# Variants of a nanobody against a DUF3572 domain-containing protein

The target was a DUF3572 domain-containing protein from Aurantimonadaceae.

Target sequence: MAPEAAESLSIEGLSFLAQNEEEFLRFLALSGLTVGELRQAAQSKAFLAGVLDYILGNEKTLLAFAAHAGVSPDSVGAARSALAPVFGTSD

Starting nanobody, numbered sequentially along the chain: QVQLQESGGGLVQPGSSLRLSCAASGFTIDDHLMAWVRQAPGKGPEWVSSIIIILGLRWYATSVKGRFSISRDNPSKTLYLQMNSLRPEDSAVYYCARIDIPDGEARITYRGQGTQVTVSS

Modelled complex:
């Protein structure tokens, strides 16, 4: 999967999570971000990878997102793999 | 020093509209999750709508979706709730609230004293 397609799917993932306040706030809490930090954080590949990691971490969420986006669940995993270099940005 | 003050409530007939205002002081609403919560007599608090201003995100309870609209007037630090097609079941005290997420749970950390909305035929 091309990096641009992976980033686009991740942005769609963020939009999907944002449809439900409770789920969005749970994602935000697990990411450790405050509301004030969201605008800048959303510009990073690390954040986008985190969106896909959240979705992939729960089968119900993954299946619902895949249906929403019109893709297979395997495509979501492929998108996450296309962002793999973000492991090296932990500092 | 954080203060929230609601206004704009009143007694109206079913099908009417009202616009509630929430004046905020002591903080910047852009940086926070803001919400409207209502409480009818003999009931617990019910979440109505929330906004994260810096992302343009807005959420609505199913009972009000399509009828209510949350917004704000930056830089005036005023949060609004436009309520259309009001029904008797919308009768409640409406509170403006700031919500924080300590330890992964959303909690109201500040709210005002509320404004009464009564919808009666």
């Amino acid at each position: 999967m091309a990096p641009e397609a992976a980033e686009s799917l991740s942005i769609e993932g963020l939009s999907f999570l944002a449809q439900n306040e409770e789920e969005f706030l749970r994602f935000l809490a697990l990411s450790g971000l405050t509301v004030g930090e969201l605008r800048q954080a959303a510009q990073s590949k690390a954040f986008l990878a985190g969106v896909l990691d959240y979705i992939l971490g729960n089968e119900k969420t993954l299946l619902a997102f895949a249906a929403h986006a019109g893709v297979s669940p395997d495509s979501v995993g492929a998108a996450r793999s296309a962002l793999a270099p973000v492991f090296g940005t932990s500092d | 020093q954080v203060q929230l003050q609601e206004s704009g409530g009143g007694l109206v007939q079913p099908g009417s509209s009202l616009r509630l205002s929430c004046a905020a002081s002591g903080f910047t609403i852009d940086d926070h999750l803001m919400a409207w919560v209502r409480q009818a007599p003999g009931k617990g608090p019910e979440w109505v709508s929330s906004i994260i201003i810096i992302l343009g995100l807005r959420w609505y309870a199913t009972s009000v979706k399509g009828r209510f609209s949350i917004s704000r007037d930056n830089p005036s630090k005023t949060l609004y709730l436009q309520m259309n097609s009001l029904r008797p079941e919308d009768s409640a005290v409406y509170y403006c609230a700031r919500i924080d997420i300590p330890d992964g749970e959303a909690r109201i950390t500040y709210r005002g004293q509320g404004t009464q909305v009564t919808v009666s035929s």

Every structure and binding outcome described here was predicted by computation rather than measured.

Design 1. The edit L33->V shortened a leucine in the binder's CDR1 that rested against target L25. The binder bearing it was predicted to outperform the starting design and became the running best. V33 only grazed target L25 and V35, but binder S50 gained packing against target E21, and binder A106 against target L25. The smaller side chain may have let its neighbours settle closer.

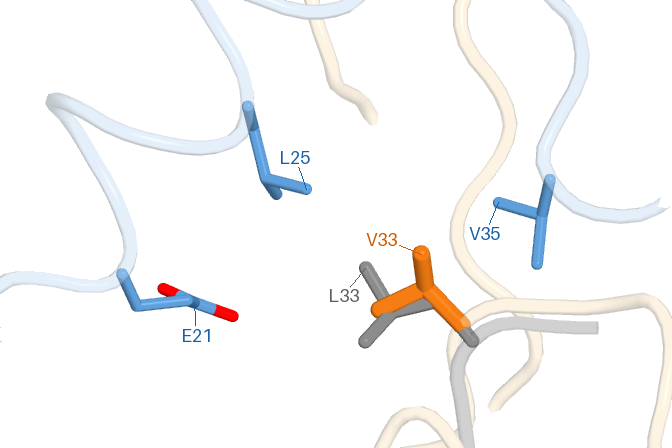
L33->V near target E21, L25 and V35, with the old side chain gray, the new one orange and target residues blue. The close-ups each come from a single predicted structure, whose polar contacts are dashed; the text goes by what most predictions agree on, which may be fewer bonds.

Design 2. Let's talk about I54->F and L55->Y in CDR2, where the isoleucine touched target V35 and R39 and the leucine touched target F24 and L38. Together they hurt predicted binding badly and were dropped. F54 kept only target R39, while Y55 lay against target L38 and R39 and hydrogen-bonded to the backbone of V35 and R39. Two aromatic rings may have been too bulky here, despite the new hydrogen bonds.

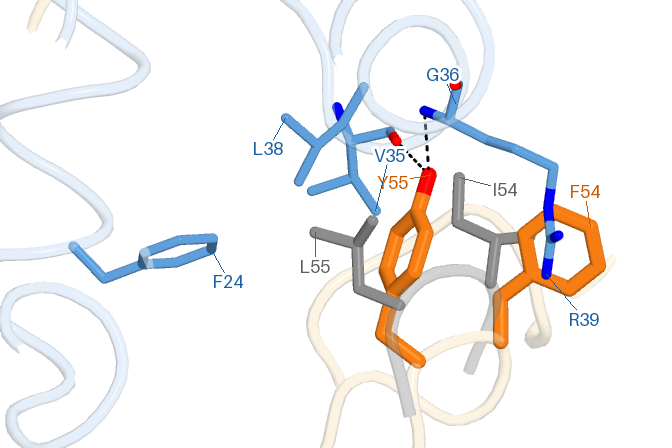
I54->F and L55->Y near target F24, V35, G36, L38 and R39.

Design 3. What was modelled in this case was L55->M alone, replacing the binder leucine that met target F24 and L38. It appeared to enhance binding and was carried forward. M55 retained target L38, and binder D31 gained contact with target G36. Methionine's flexible, unbranched chain may have eased the fit, though the contacts alone did not explain the gain.

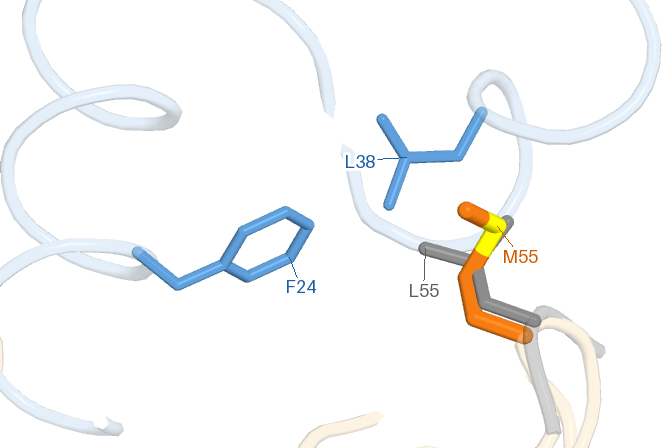
L55->M beside target F24 and L38.

Design 4. H32->Y changed a CDR1 residue that brushed target V35, and I54->P changed a CDR2 residue lying against target V35 and G36. Predicted binding with the pair worsened, so neither was kept. Y32 still just brushed target V35, while P54 met target V35 and R39. Proline restricts the backbone and may have strained the loop, but its effect was not isolated.

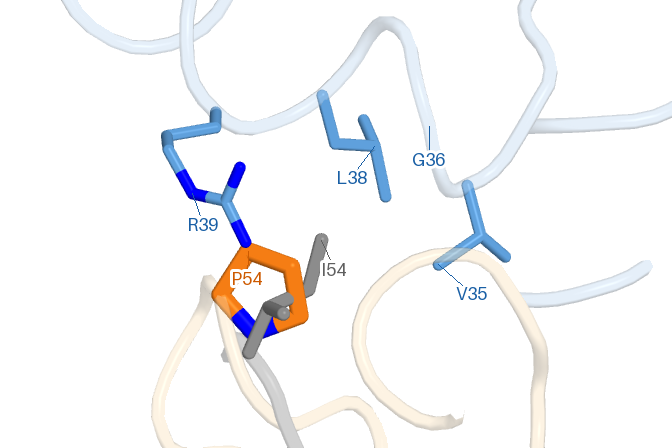
I54->P near target V35, G36, L38 and R39.

Design 5. W59->F replaced a CDR2 tryptophan that hydrogen-bonded to the backbone of target A18 and covered target N20, E21 and F24. The binder bearing it fell far short of the running best in the predictions and was set aside. It could not be placed reliably on the target. Phenylalanine is smaller and lacks the indole NH, so both coverage and the hydrogen bond may have mattered.

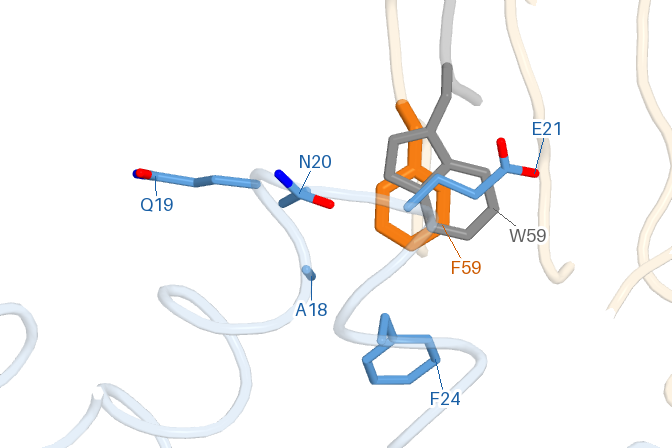
W59->F with target A18, Q19, N20, E21 and F24.

Design 6. Consider I99->K and I101->F in CDR3, where I99 scarcely reached target E21 and L25, and I101 sat against target L28 and A29. The pair helped predicted binding and joined the running best. K99 formed a salt bridge with target E21, and F101 spread across target L25, L28 and A29. Charge pairing, broader hydrophobic contact or both could have supplied the gain.

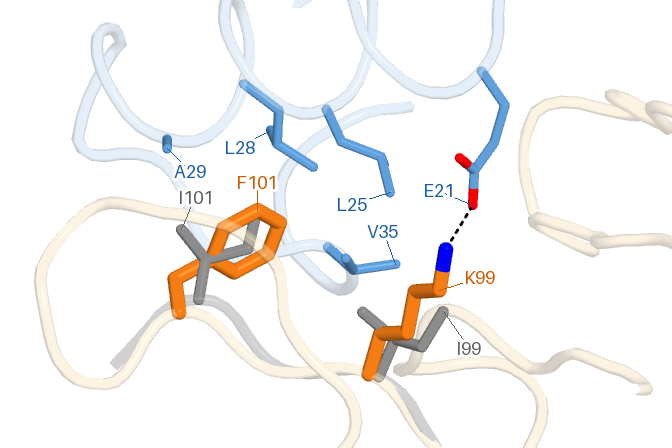
I99->K and I101->F near target E21, L25, L28, A29 and V35.

Design 7. Modelled here were S50->N and W59->N in CDR2. The serine had hydrogen-bonded to target E21, and the tryptophan had engaged target A18, N20, E21 and F24. The edits appeared to impair binding severely and were discarded. No dependable bound arrangement emerged. Losing the tryptophan could have sufficed, given design 5, so the effect of N50 remained unclear.

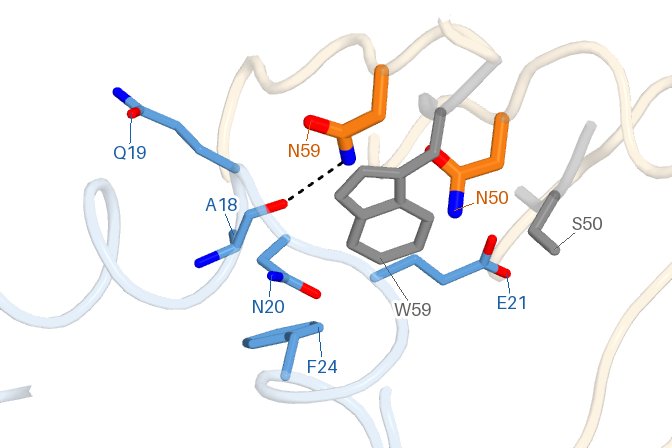
S50->N and W59->N with target A18, Q19, N20, E21 and F24.

Design 8. D31->T altered the CDR1 residue touching target G36, and K99->W replaced the CDR3 lysine paired with target E21. Computed binding with these edits worsened, and the running best stood. T31 still touched target G36, whereas W99 leaned on target L25 and made no salt bridge. The lost charge pair was the likelier cause, although the edits were not separated.

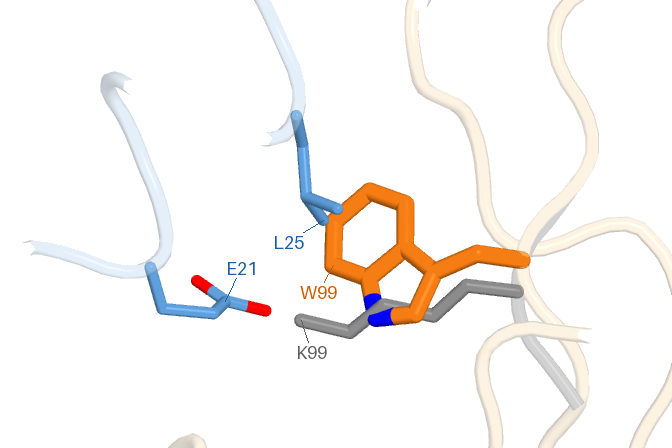
K99->W beside target E21 and L25.

Design 9. H32->Y in CDR1 was combined with R58->K in CDR2. The histidine had grazed target V35, and the arginine had no lasting target contact. The binder bearing both was predicted to perform like the running best, which stayed in place. Y32 also grazed target V35 and K58 remained unengaged, while binder D31 lost target G36. This tolerance of tyrosine pointed toward proline as the problem in design 4.

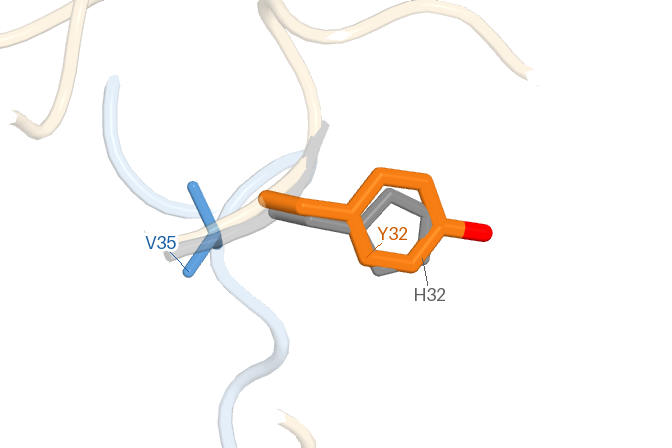
H32->Y beside target V35.

Design 10. Let's turn to D31->H, at the CDR1 aspartate resting on target G36. It did not appreciably change predicted binding and was not kept. H31 only skimmed target V35 and G36, while binder M55 picked up target R39. The aspartate's contact was probably minor, or else the new one offset its loss.

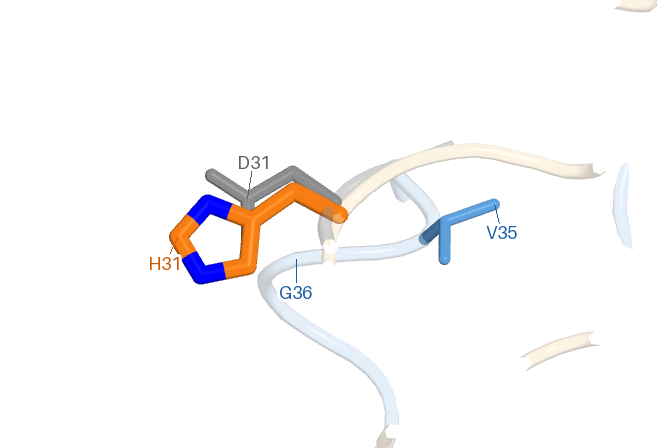
D31->H near target V35 and G36.

Design 11. The edit modelled in this case was H32->F, at the CDR1 histidine that lightly touched target V35. It appeared to leave binding unaffected, and the histidine was retained. F32 made the same faint contact. A more hydrophobic ring presumably offered little where so little of it met the target.

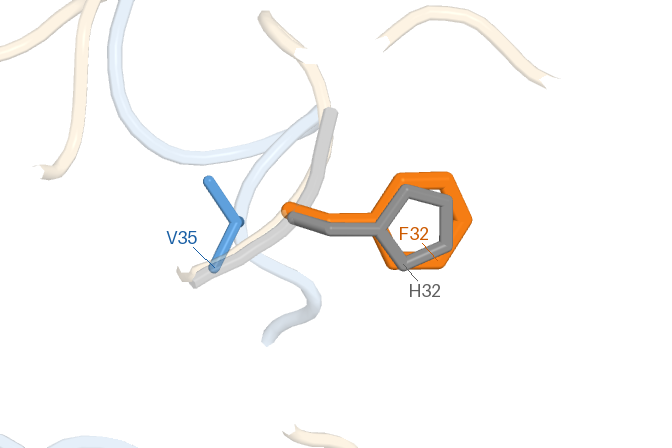
H32->F beside target V35.

Design 12. S50->R and I54->L changed two CDR2 residues, the serine hydrogen-bonded to target E21 and the isoleucine against target V35 and G36. Predicted binding with them worsened sharply, and both were rejected. The complex had no trustworthy structure from which to read contacts. Arginine can pair with glutamate, but it may have been too large for the space that serine occupied.

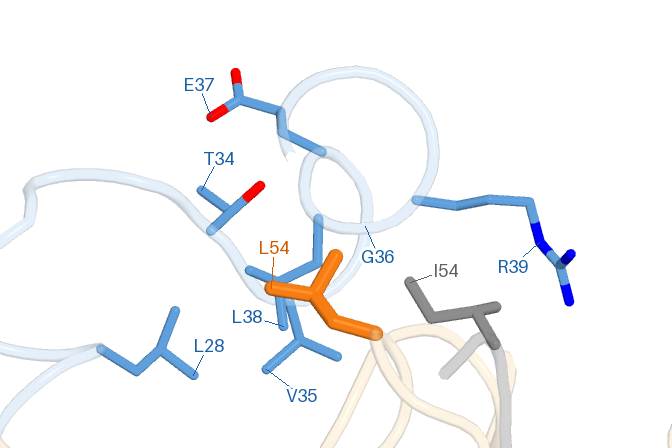
I54->L, laid onto the earlier design's pose, near target L28, T34, V35, G36, E37, L38 and R39.

Design 13. K99->G and F101->Y replaced the CDR3 lysine bridging to target E21 and the phenylalanine covering target L25, L28 and A29. The binder bearing them was predicted to underperform the running best by a wide margin and was dropped. G99 made no stable contact. Y101 left target L25, lay against target L28, A29, T34 and V35, and hydrogen-bonded to the backbone of target L33 and V35. Binder I52 also gained target V35. These additions apparently could not make up for the lost salt bridge, the shifted ring or a loop loosened by glycine.

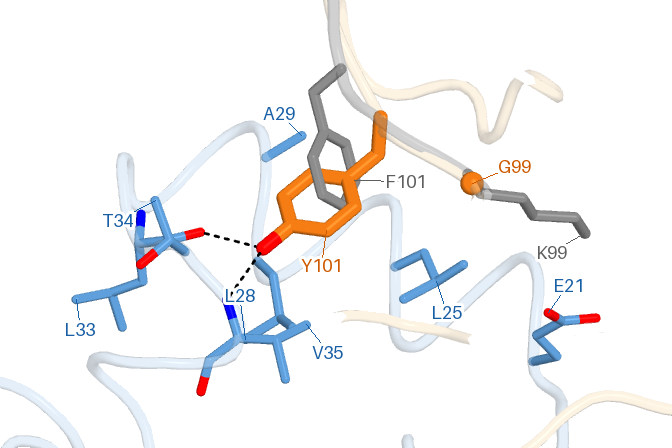
K99->G and F101->Y near target E21, L25, L28, A29, L33, T34 and V35.

Design 14. Let's talk about H32->R, which put a positive charge where the binder's histidine skimmed target V35. It made no clear difference to predicted binding and was not adopted. R32 skimmed the same residue, and binder D31 lost target G36. As in design 9, that contact seemed dispensable.

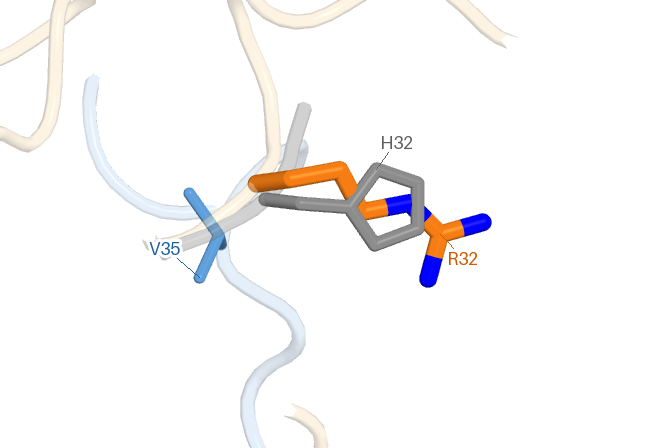
H32->R beside target V35.

Design 15. What was modelled here was I54->D, placing an acid where the CDR2 isoleucine met target V35 and G36. It appeared to leave binding about the same, so the isoleucine stayed. D54 only just reached target R39, and binder D31 lost target G36. Hydrophobic contact at binder position 54 thus seemed optional, though attraction to the target's arginine may have compensated.

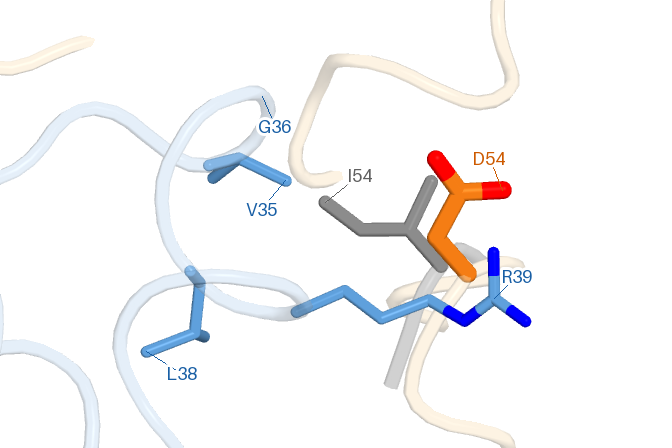
I54->D near target V35, G36, L38 and R39.

Design 16. D30->S removed a negative charge from a CDR1 position in marginal contact with target V35. Predicted binding with the edit held, and the running best was unchanged. S30 was equally marginal, which suggested that this position lay too far out for either side chain to matter much.

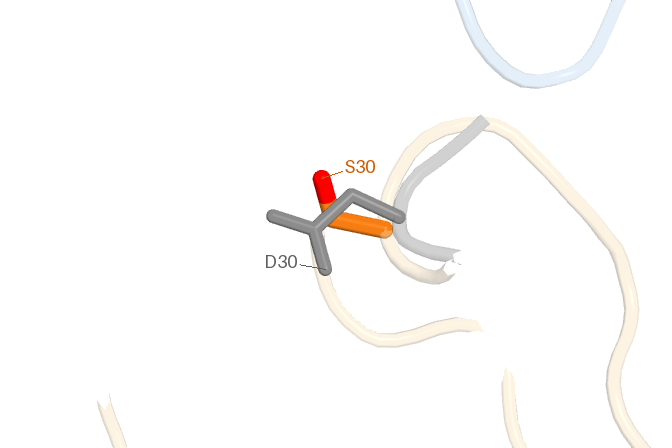
D30->S, with no target residue close enough to be drawn.

Design 17. F101->M exchanged the CDR3 ring lying across target L25, L28 and A29 for a flexible hydrophobic chain. The binder bearing it was expected to perform like the running best, which kept its phenylalanine. M101 held target L28 and A29 but not L25. An aromatic ring therefore seemed unnecessary, hinting that the lysine had contributed to the gain in design 6.

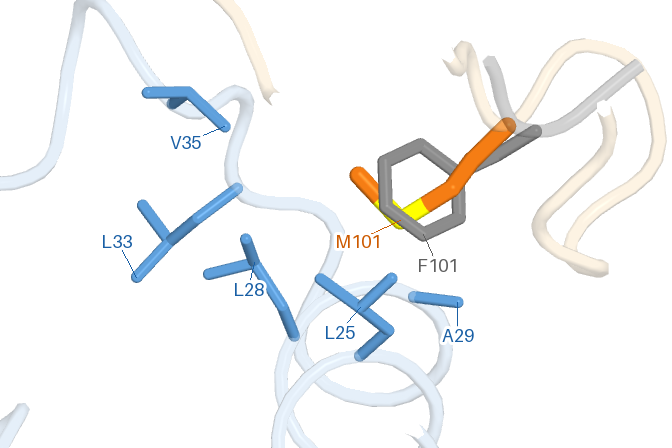
F101->M near target L25, L28, A29, L33 and V35.

Design 18. Consider S50->R and L57->M in CDR2, where the serine hydrogen-bonded to target E21 and the leucine nestled against target A18 and F24. The pair greatly hurt predicted binding and was discarded. No reliable placement on the target was found. Arginine at binder position 50 was shared with design 12, making crowding there the likeliest explanation, though it was never tried alone.

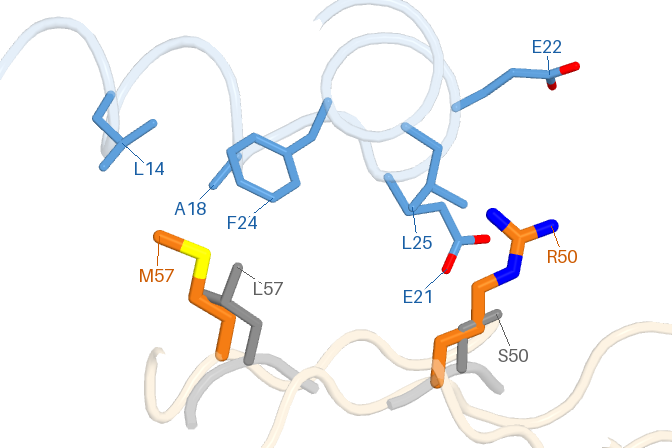
S50->R and L57->M with target L14, A18, E21, E22, F24 and L25.

The best design overall was design 6, which carried L33->V, L55->M, I99->K and I101->F. It was predicted to bind far better than the start, with a confidently modelled interface.

Final sequence: QVQLQESGGGLVQPGSSLRLSCAASGFTIDDHVMAWVRQAPGKGPEWVSSIIIIMGLRWYATSVKGRFSISRDNPSKTLYLQMNSLRPEDSAVYYCARKDFPDGEARITYRGQGTQVTVSS

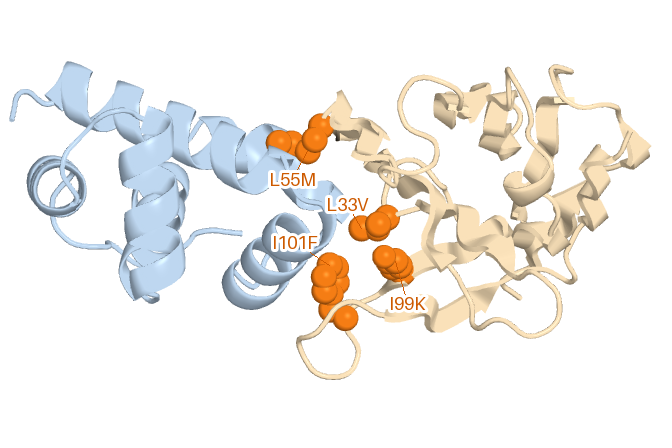
The whole final complex, with the target pale blue, the binder pale orange and the side chains that differ from the start as orange spheres.

On this largely helical site, the predictions favored a binder that surrounded target E21 with a small hydrogen-bonding side chain at S50, a positive charge at K99 and packing from W47 and W59. The clearest single requirement was tryptophan at binder position 59, which also bonded to the backbone of target A18 and for which even phenylalanine was a poor substitute.

Around that polar centre, the predictions favored hydrophobic side chains of suitable size. These were the binder's compact V33 and A106 against target L25, its I52 and L57 against target F24, its flexible M55 against target L38, and phenylalanine or methionine at its position 101 over target L28 and A29. Binder positions 30, 31, 32 and 58 tolerated changes without benefit, and position 54 accepted aspartate.

The predictions argued against replacing binder W59 and, on evidence from paired edits only, against enlarging S50, giving up K99, placing proline at 54 or putting aromatic rings at both 54 and 55. Extra hydrogen bonds elsewhere did not rescue predicted binding when they came with such changes.